Mutations in a minibinder against a NUDIX hydrolase

The target was a NUDIX hydrolase from Paenibacillaceae.

Target sequence: MRLIRKITDNDILGSALEYIDTISRYGSRGVVVDNLMNVALMYMSSTNLYKLPGGGVDEGEDSKDAFLREIQEETGYDAEIIHELGYIEEHKNRNNYMQFSYCYLAKANDSICDPMLTDNEIQLGMVVRWMTLDQALSVMQESVLNCADYSAKFMLLRDQTILEEAICRLTEEAV

Starting binder sequence: SINAMIDDMERELRDAVAAEGLTPDIRAQLRELLARFQRKGAHFRRQVAAGNNSMLWDLMDVIDDHAKRATRILAQ

Structure prediction before any mutation:
Amino acid sequence: MRLIRKITDNDILGSALEYIDTISRYGSRGVVVDNLMNVALMYMSSTNLYKLPGGGVDEGEDSKDAFLREIQEETGYDAEIIHELGYIEEHKNRNNYMQFSYCYLAKANDSICDPMLTDNEIQLGMVVRWMTLDQALSVMQESVLNCADYSAKFMLLRDQTILEEAICRLTEEAV
Amino acid sequence: SINAMIDDMERELRDAVAAEGLTPDIRAQLRELLARFQRKGAHFRRQVAAGNNSMLWDLMDVIDDHAKRATRILAQ
């Protein structure tokens, strides 16, 4: 699986480039497109931030299964992975925290149930928003520029990078 | 380490998952763990919403992962 990007405190704070060798969390996340080529973003109204669908990979869980599970839990959609985009590392040296994210491009099938959000996700006001690829990229780019929170900025830059990779792959396949 | 704040709960979850079978004792242990994760998550969510500590954002993610896992096992 290909390294897409290492995101570091240098990117967020302008500080020295430093890496963390121990993985603190495995995540699985990505871009979900529907039949109209709209993408799913998870909107969190309590923080006014967007993120891609996804979450943590349980110990012993396959990363593709984790992503499809998170899609169903967060959006209520069944989906199929159509591309493995690669992986991203987030080296949060100030927090001594390294997140490894498996990144995918998936196509949504039908909505099969209501979302099954956790208490925390409900309190964040998490809801799926479907928008065009251009709208999604614009939202993420603006969010990265305007965000001052350290960990949120890592998340936003991570998800912007994943979205850019997916758009590249979708553009290649449309030819 | 950010995960050090919840090491005991993570160890207890790992032990419960490694147990042979979903006995009534293991179910009770998982219910107690779930309640503990939920209380920690609520606490950290309040701090994150107040903008006070970006490290708690990351810890909240890990707490939520564990709560989800315990919930799924209990639903079996």

All structures and changes in binding described here were predicted by a computational model, and none was measured.

The first mutant combined D61Y and R72D in helix 3 of the starting binder, and the modelled interface deteriorated sharply. Binder D61 had formed a salt bridge with target R25, and binder R72 with target D58 and E73. The mutant could not be placed reliably on the target. Lost charge pairing was a likely cause, although neither mutation could be singled out.

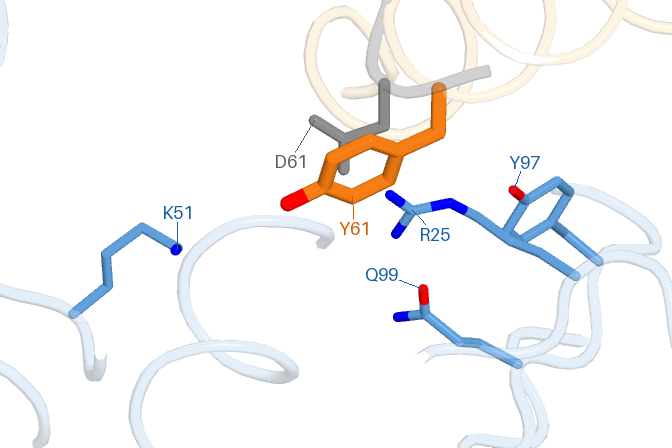
D61Y is shown with the old side chain in gray, the new one in orange, and target R25, K51, Y97 and Q99 in blue. Dashes in these pictures mark polar contacts in a single prediction; only those that persist from model to model count as bonds in the text.

With D65Y and R72N, also in helix 3, the modelled interface again deteriorated greatly. Binder D65 had paired with target R25 and hydrogen-bonded to the backbone of target G56. Neutral replacements could not maintain the salt bridges of either position, and no dependable binding orientation emerged.

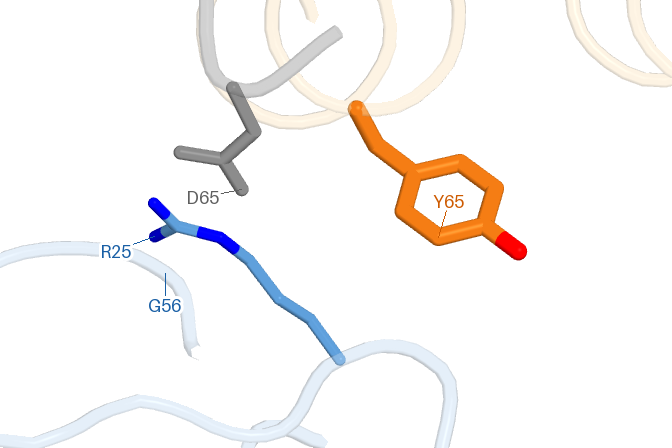
Binder D65Y is shown beside target R25 and G56.

M60L in helix 3 left the modelled interface essentially unchanged. The methionine had only grazed target N120, and leucine found no consistent partner, suggesting a peripheral position. The starting design remained the incumbent, the best design so far.

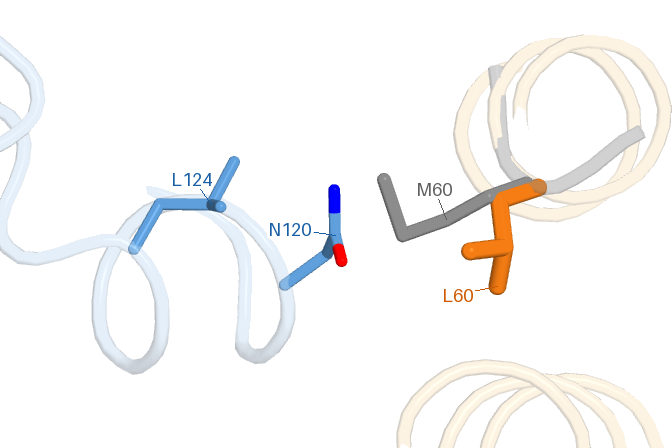
Binder M60L appears with target N120 and L124.

Pairing S54H, in the loop before helix 3, with D58Y, in that helix, made the modelled interface deteriorate. Histidine kept a backbone hydrogen bond to target S151 but lost the serine's contacts with target R94 and Y150. Tyrosine lay against target N95 and Y97, giving up the aspartate's salt bridge to target K92 and hydrogen bonds to target N95 and S151. The rings apparently did not compensate for these polar contacts.

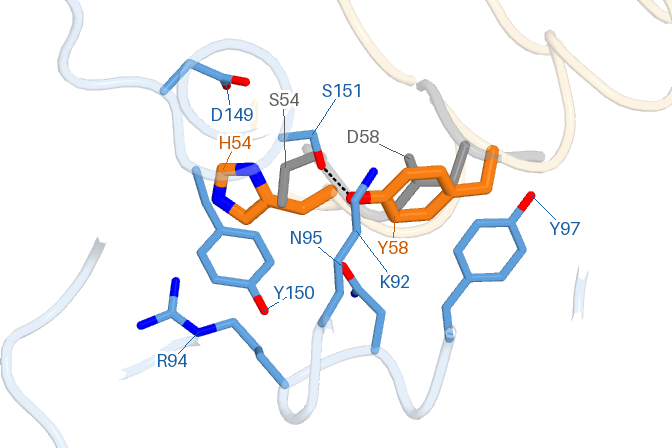
Binder S54H and D58Y are shown among target K92, R94, N95, Y97, Y150 and S151.

After V62L in helix 3, the modelled interface was much as before. Leucine rested against target R25, which valine had scarcely reached, but the added packing brought no evident gain and the mutation was not kept.

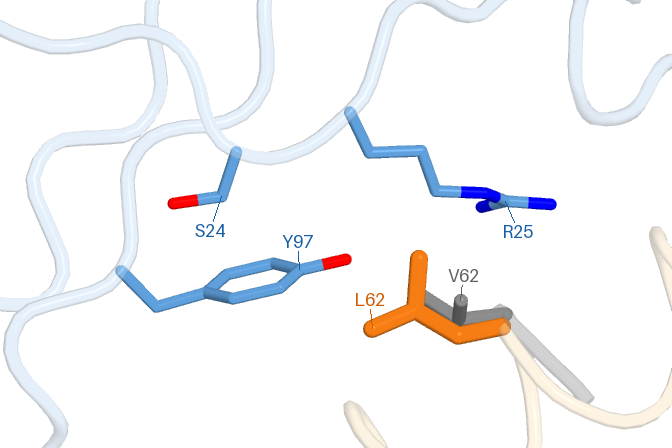
Binder V62L is drawn with target S24, R25 and Y97.

D65E lengthened an acidic side chain in helix 3, and the modelled interface improved greatly. Glutamate kept the salt bridge to target R25 and packed against target G56 instead of hydrogen-bonding to its backbone, although it also approached the like-charged target D58. Elsewhere, binder K40 and H43 gained hydrogen bonds to the backbones of target S24 and N95, while binder S54 and D58 lost some hydrogen bonding. The longer reach may have let helix 2 settle against the target. This mutant became the incumbent.

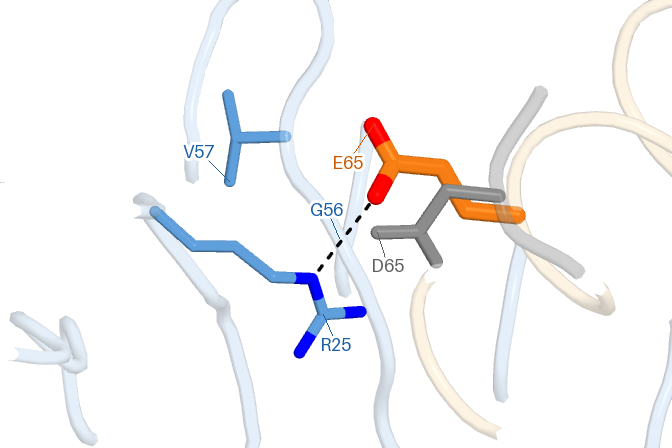
Binder D65E is shown with target R25, G56 and V57.

When R72F was added near the end of helix 3, the modelled interface deteriorated severely. The arginine had formed a salt bridge with target E73 and lain against target R69, whereas phenylalanine made no lasting contact. This single mutation suggested that a positive side chain was valuable here despite the neighboring target arginine.

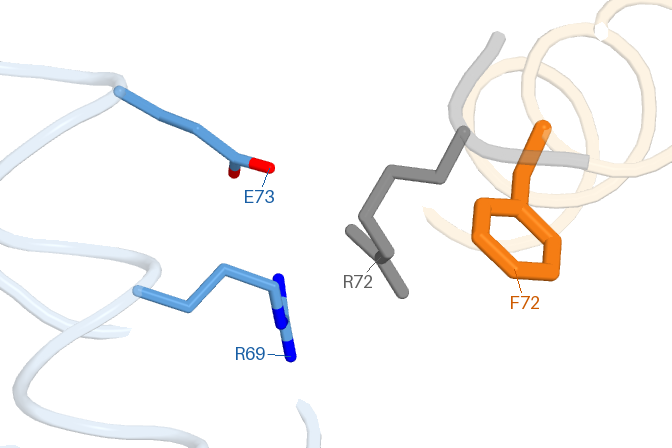
Binder R72F appears beside target R69 and E73.

S54D in the loop and D64N in helix 3 together improved the modelled interface. Aspartate turned the serine's hydrogen bond with target R94 into a salt bridge and stayed against target Y150. Asparagine preserved hydrogen bonds to target T118 and N120 while removing a negative charge beside target E121. Either change in charge could have accounted for the gain. Both were carried forward with D65E in the new incumbent.

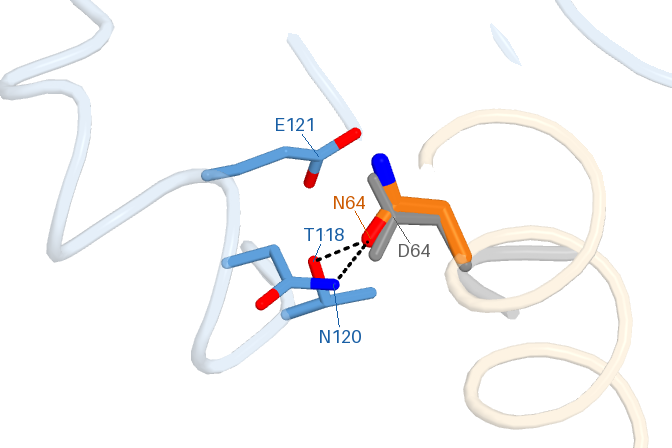
Binder D64N is drawn with target T118, N120 and E121.

The helix 3 mutation K68R made no appreciable difference to the modelled interface. Lysine already formed salt bridges with target E70, E74 and E121, and arginine additionally reached target E73 and the backbone of target M116. Either positive residue seemed to satisfy this acidic cluster, and lysine was retained.

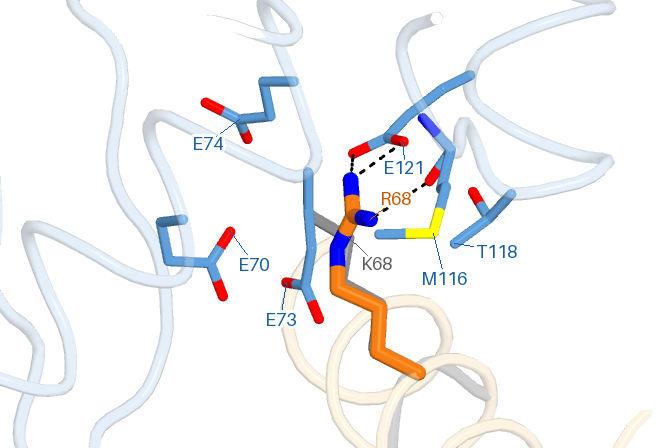
Binder K68R is shown among target E70, E73, E74, M116, T118 and E121.

For R36Y in helix 2 with D58A in helix 3, the deterioration of the modelled interface was large. Binder R36 had merely brushed target E59, and tyrosine had no stable partner. Alanine still touched target Y97 but lost the aspartate's salt bridge to target K92. That loss was the likelier cause, though the mutations were not tested separately.

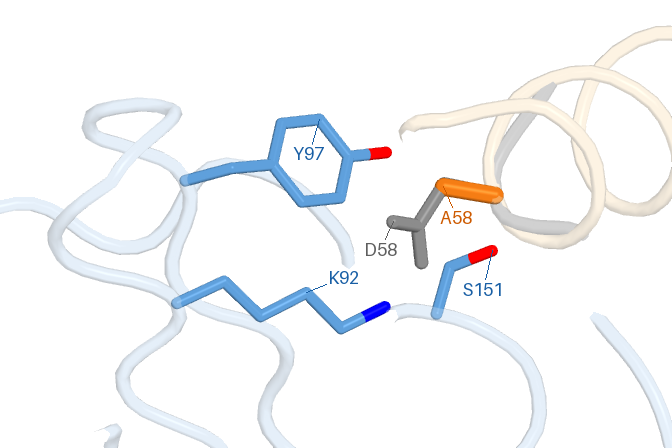
Binder D58A appears with target K92, Y97 and S151.

Combining D54P in the loop with N64G in helix 3 caused the modelled interface to deteriorate steeply. The mutations removed side chains that had bonded to target R94 and N95 and to target T118 and N120, respectively, and the mutant's placement was uncertain. Proline may also have distorted the loop, and glycine may have loosened the helix.

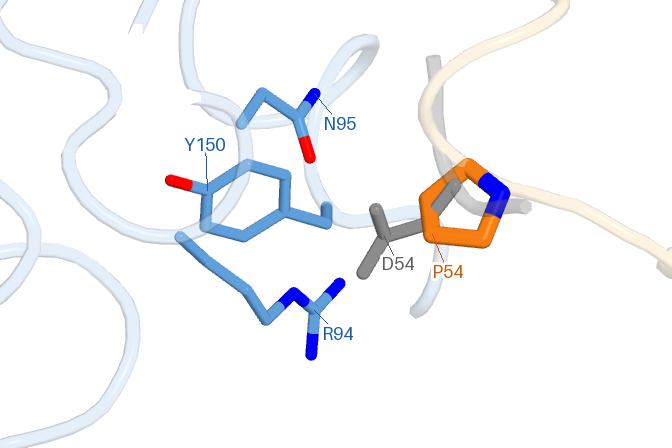
Binder D54P is shown with target R94, N95 and Y150.

In the mutant carrying H43Y in helix 2 and R72D in helix 3, the modelled interface deteriorated greatly. Tyrosine preserved the histidine's contacts with target N95 and Y97, though not with target N96. Aspartate replaced the arginine's salt bridges to target D58 and E73 with a like charge near E73. The charge reversal probably dominated, in keeping with the other replacements of binder R72.

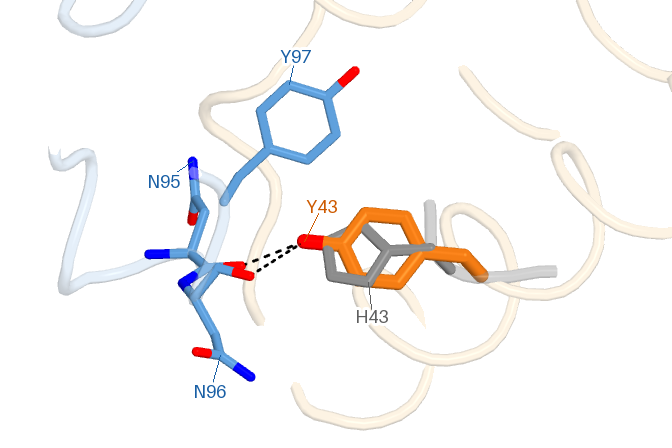
Binder H43Y is drawn beside target N95, N96 and Y97.

The loop mutation M55R, on its own, made the modelled interface deteriorate sharply. Both side chains lay against target N95, so the direct contact did not explain the result. Binder K40 and H43 lost their hydrogen bonds to the target backbone, and binder D54 came near the like-charged target D149, hinting at a wider shift.

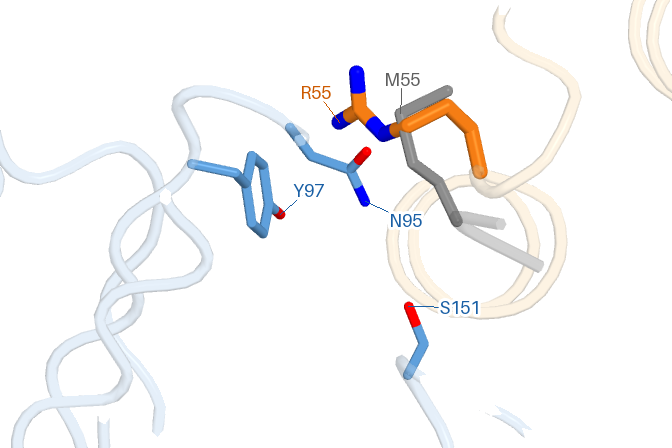
Binder M55R appears with target N95, Y97 and S151.

With K40Q in helix 2, the modelled interface held roughly steady. Lysine's hydrogen bond to the backbone of target S24 gave way to a glancing contact, implying that this bond contributed little by itself. The incumbent was kept.

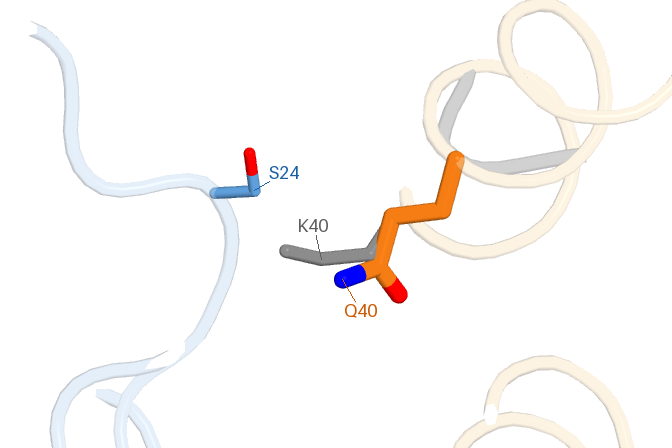
Binder K40Q is shown next to target S24.

N64D and R69E, both in helix 3, led the modelled interface to deteriorate. Aspartate kept the hydrogen bonds to target T118 and N120 but restored a negative charge beside target E121. Binder R69 had rested against target D58, where glutamate now presented a like charge. Repulsion at either site was a plausible explanation.

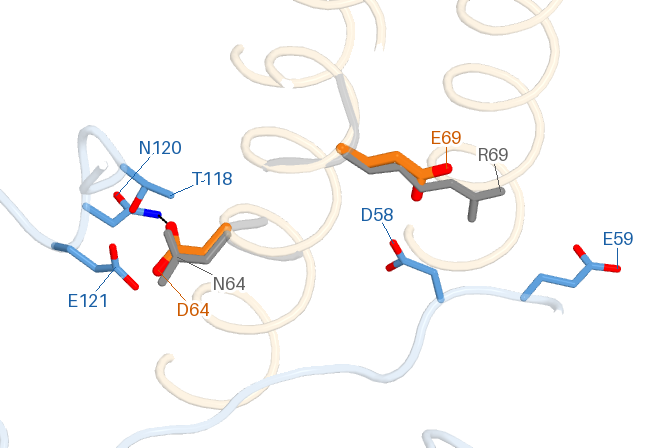
Binder N64D and R69E are drawn with target D58, E59, T118, N120 and E121.

When N52F in the loop accompanied M60K in helix 3, the modelled interface deteriorated severely. Binder N52 had hydrogen-bonded to the backbone of target R94, which a phenylalanine side chain cannot do, while binder M60 had made only marginal contact with target N120 and L124. No trustworthy arrangement of the complex was obtained, leaving the cause unresolved.

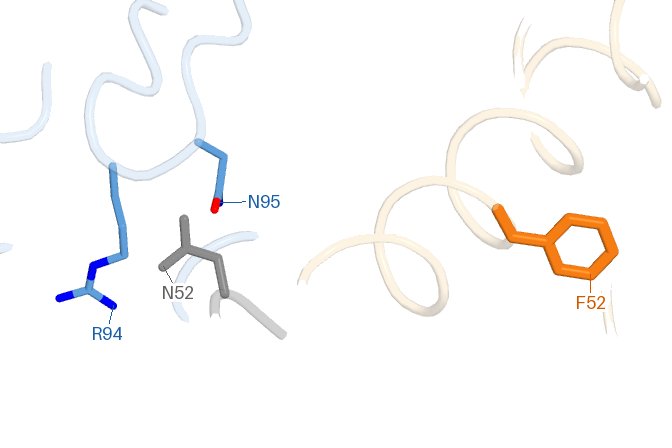
Binder N52F is overlaid on the earlier design's pose, beside target R94 and N95.

H43F in helix 2 and N64F in helix 3 produced a deterioration of the modelled interface. Binder F43 stayed against target Y97 but lost the hydrogen bond to the backbone of target N95. Binder F64 packed against target N120, E121 and L124 at the expense of hydrogen bonds to target T118 and N120. Nonpolar packing appeared to be a poor substitute at one or both sites.

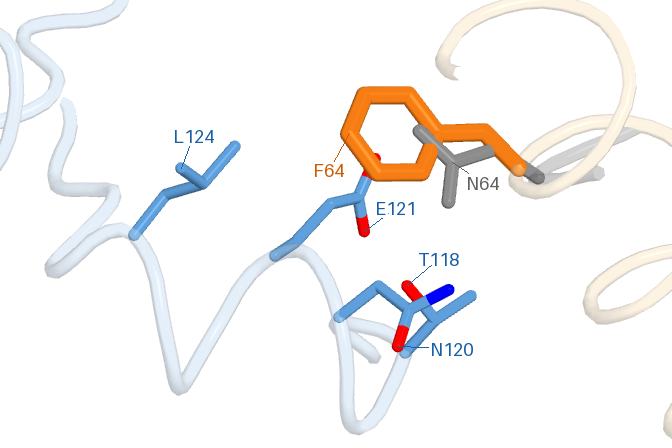
Binder N64F appears among target T118, N120, E121 and L124.

With D61P and R69D in helix 3, the modelled interface deteriorated. Proline gave up the salt bridge to target R25 and may have strained the helix. Aspartate put a negative charge near target D58, where the arginine had packed. Either mutation could have been responsible.

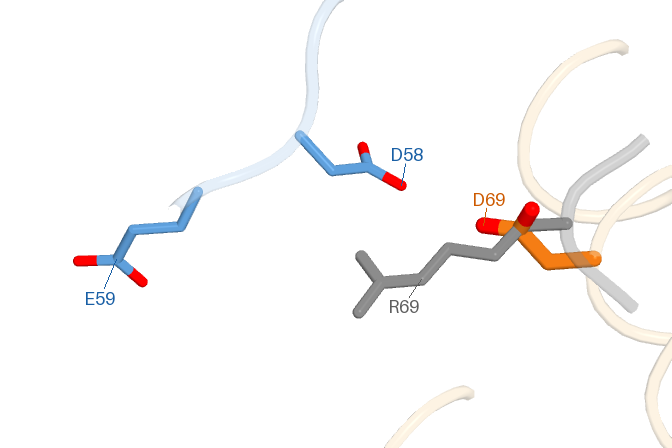
Binder R69D is shown with target D58 and E59.

The best design overall carried S54D, D64N and D65E. Its modelled interface was greatly improved over that of the starting binder and was predicted with confidence.

Final binder sequence: SINAMIDDMERELRDAVAAEGLTPDIRAQLRELLARFQRKGAHFRRQVAAGNNDMLWDLMDVINEHAKRATRILAQ

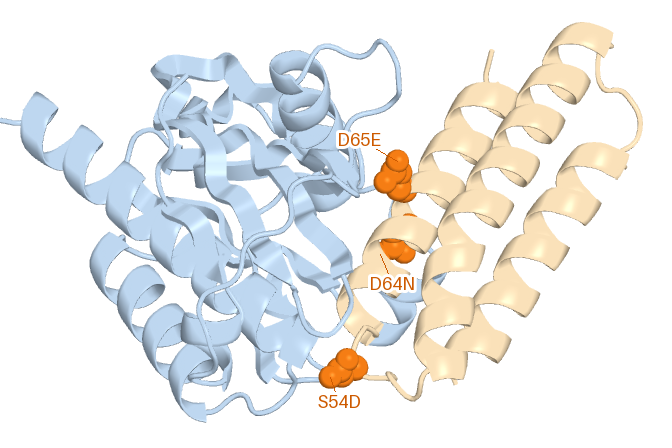
The final complex is shown with the target in pale blue, the binder in pale orange, and the side chains that differ from the start as orange spheres.

Overall, the predictions favored a binder whose helix 3 matched the target's charges. This meant acidic residues at binder positions 58, 61 and 65, facing target K92 and R25, with glutamate preferred to aspartate at 65. It also meant lysine or arginine at binder position 68 for target E70, E74 and E121, and arginine at 72 for target D58 and E73. Aspartate at binder position 54, facing target R94, and a neutral hydrogen-bonding asparagine at 64, beside target E121, were favored as a pair. Binder H43 and M55 lay against target N95, and binder W57, which was never mutated, supplied broad packing against target residues including M44, L49, L124 and M155.

The predictions most directly disfavored phenylalanine at binder position 72 and arginine at 55. Paired mutations also argued, less directly, against removing the acids at binder positions 58, 61 and 65, placing acids at 64, 69 or 72, exchanging hydrogen-bonding side chains for aromatic rings, and introducing proline or glycine at the interface. The conservative changes tried at binder positions 40, 60, 62 and 68 were tolerated but offered no predicted gain in binding.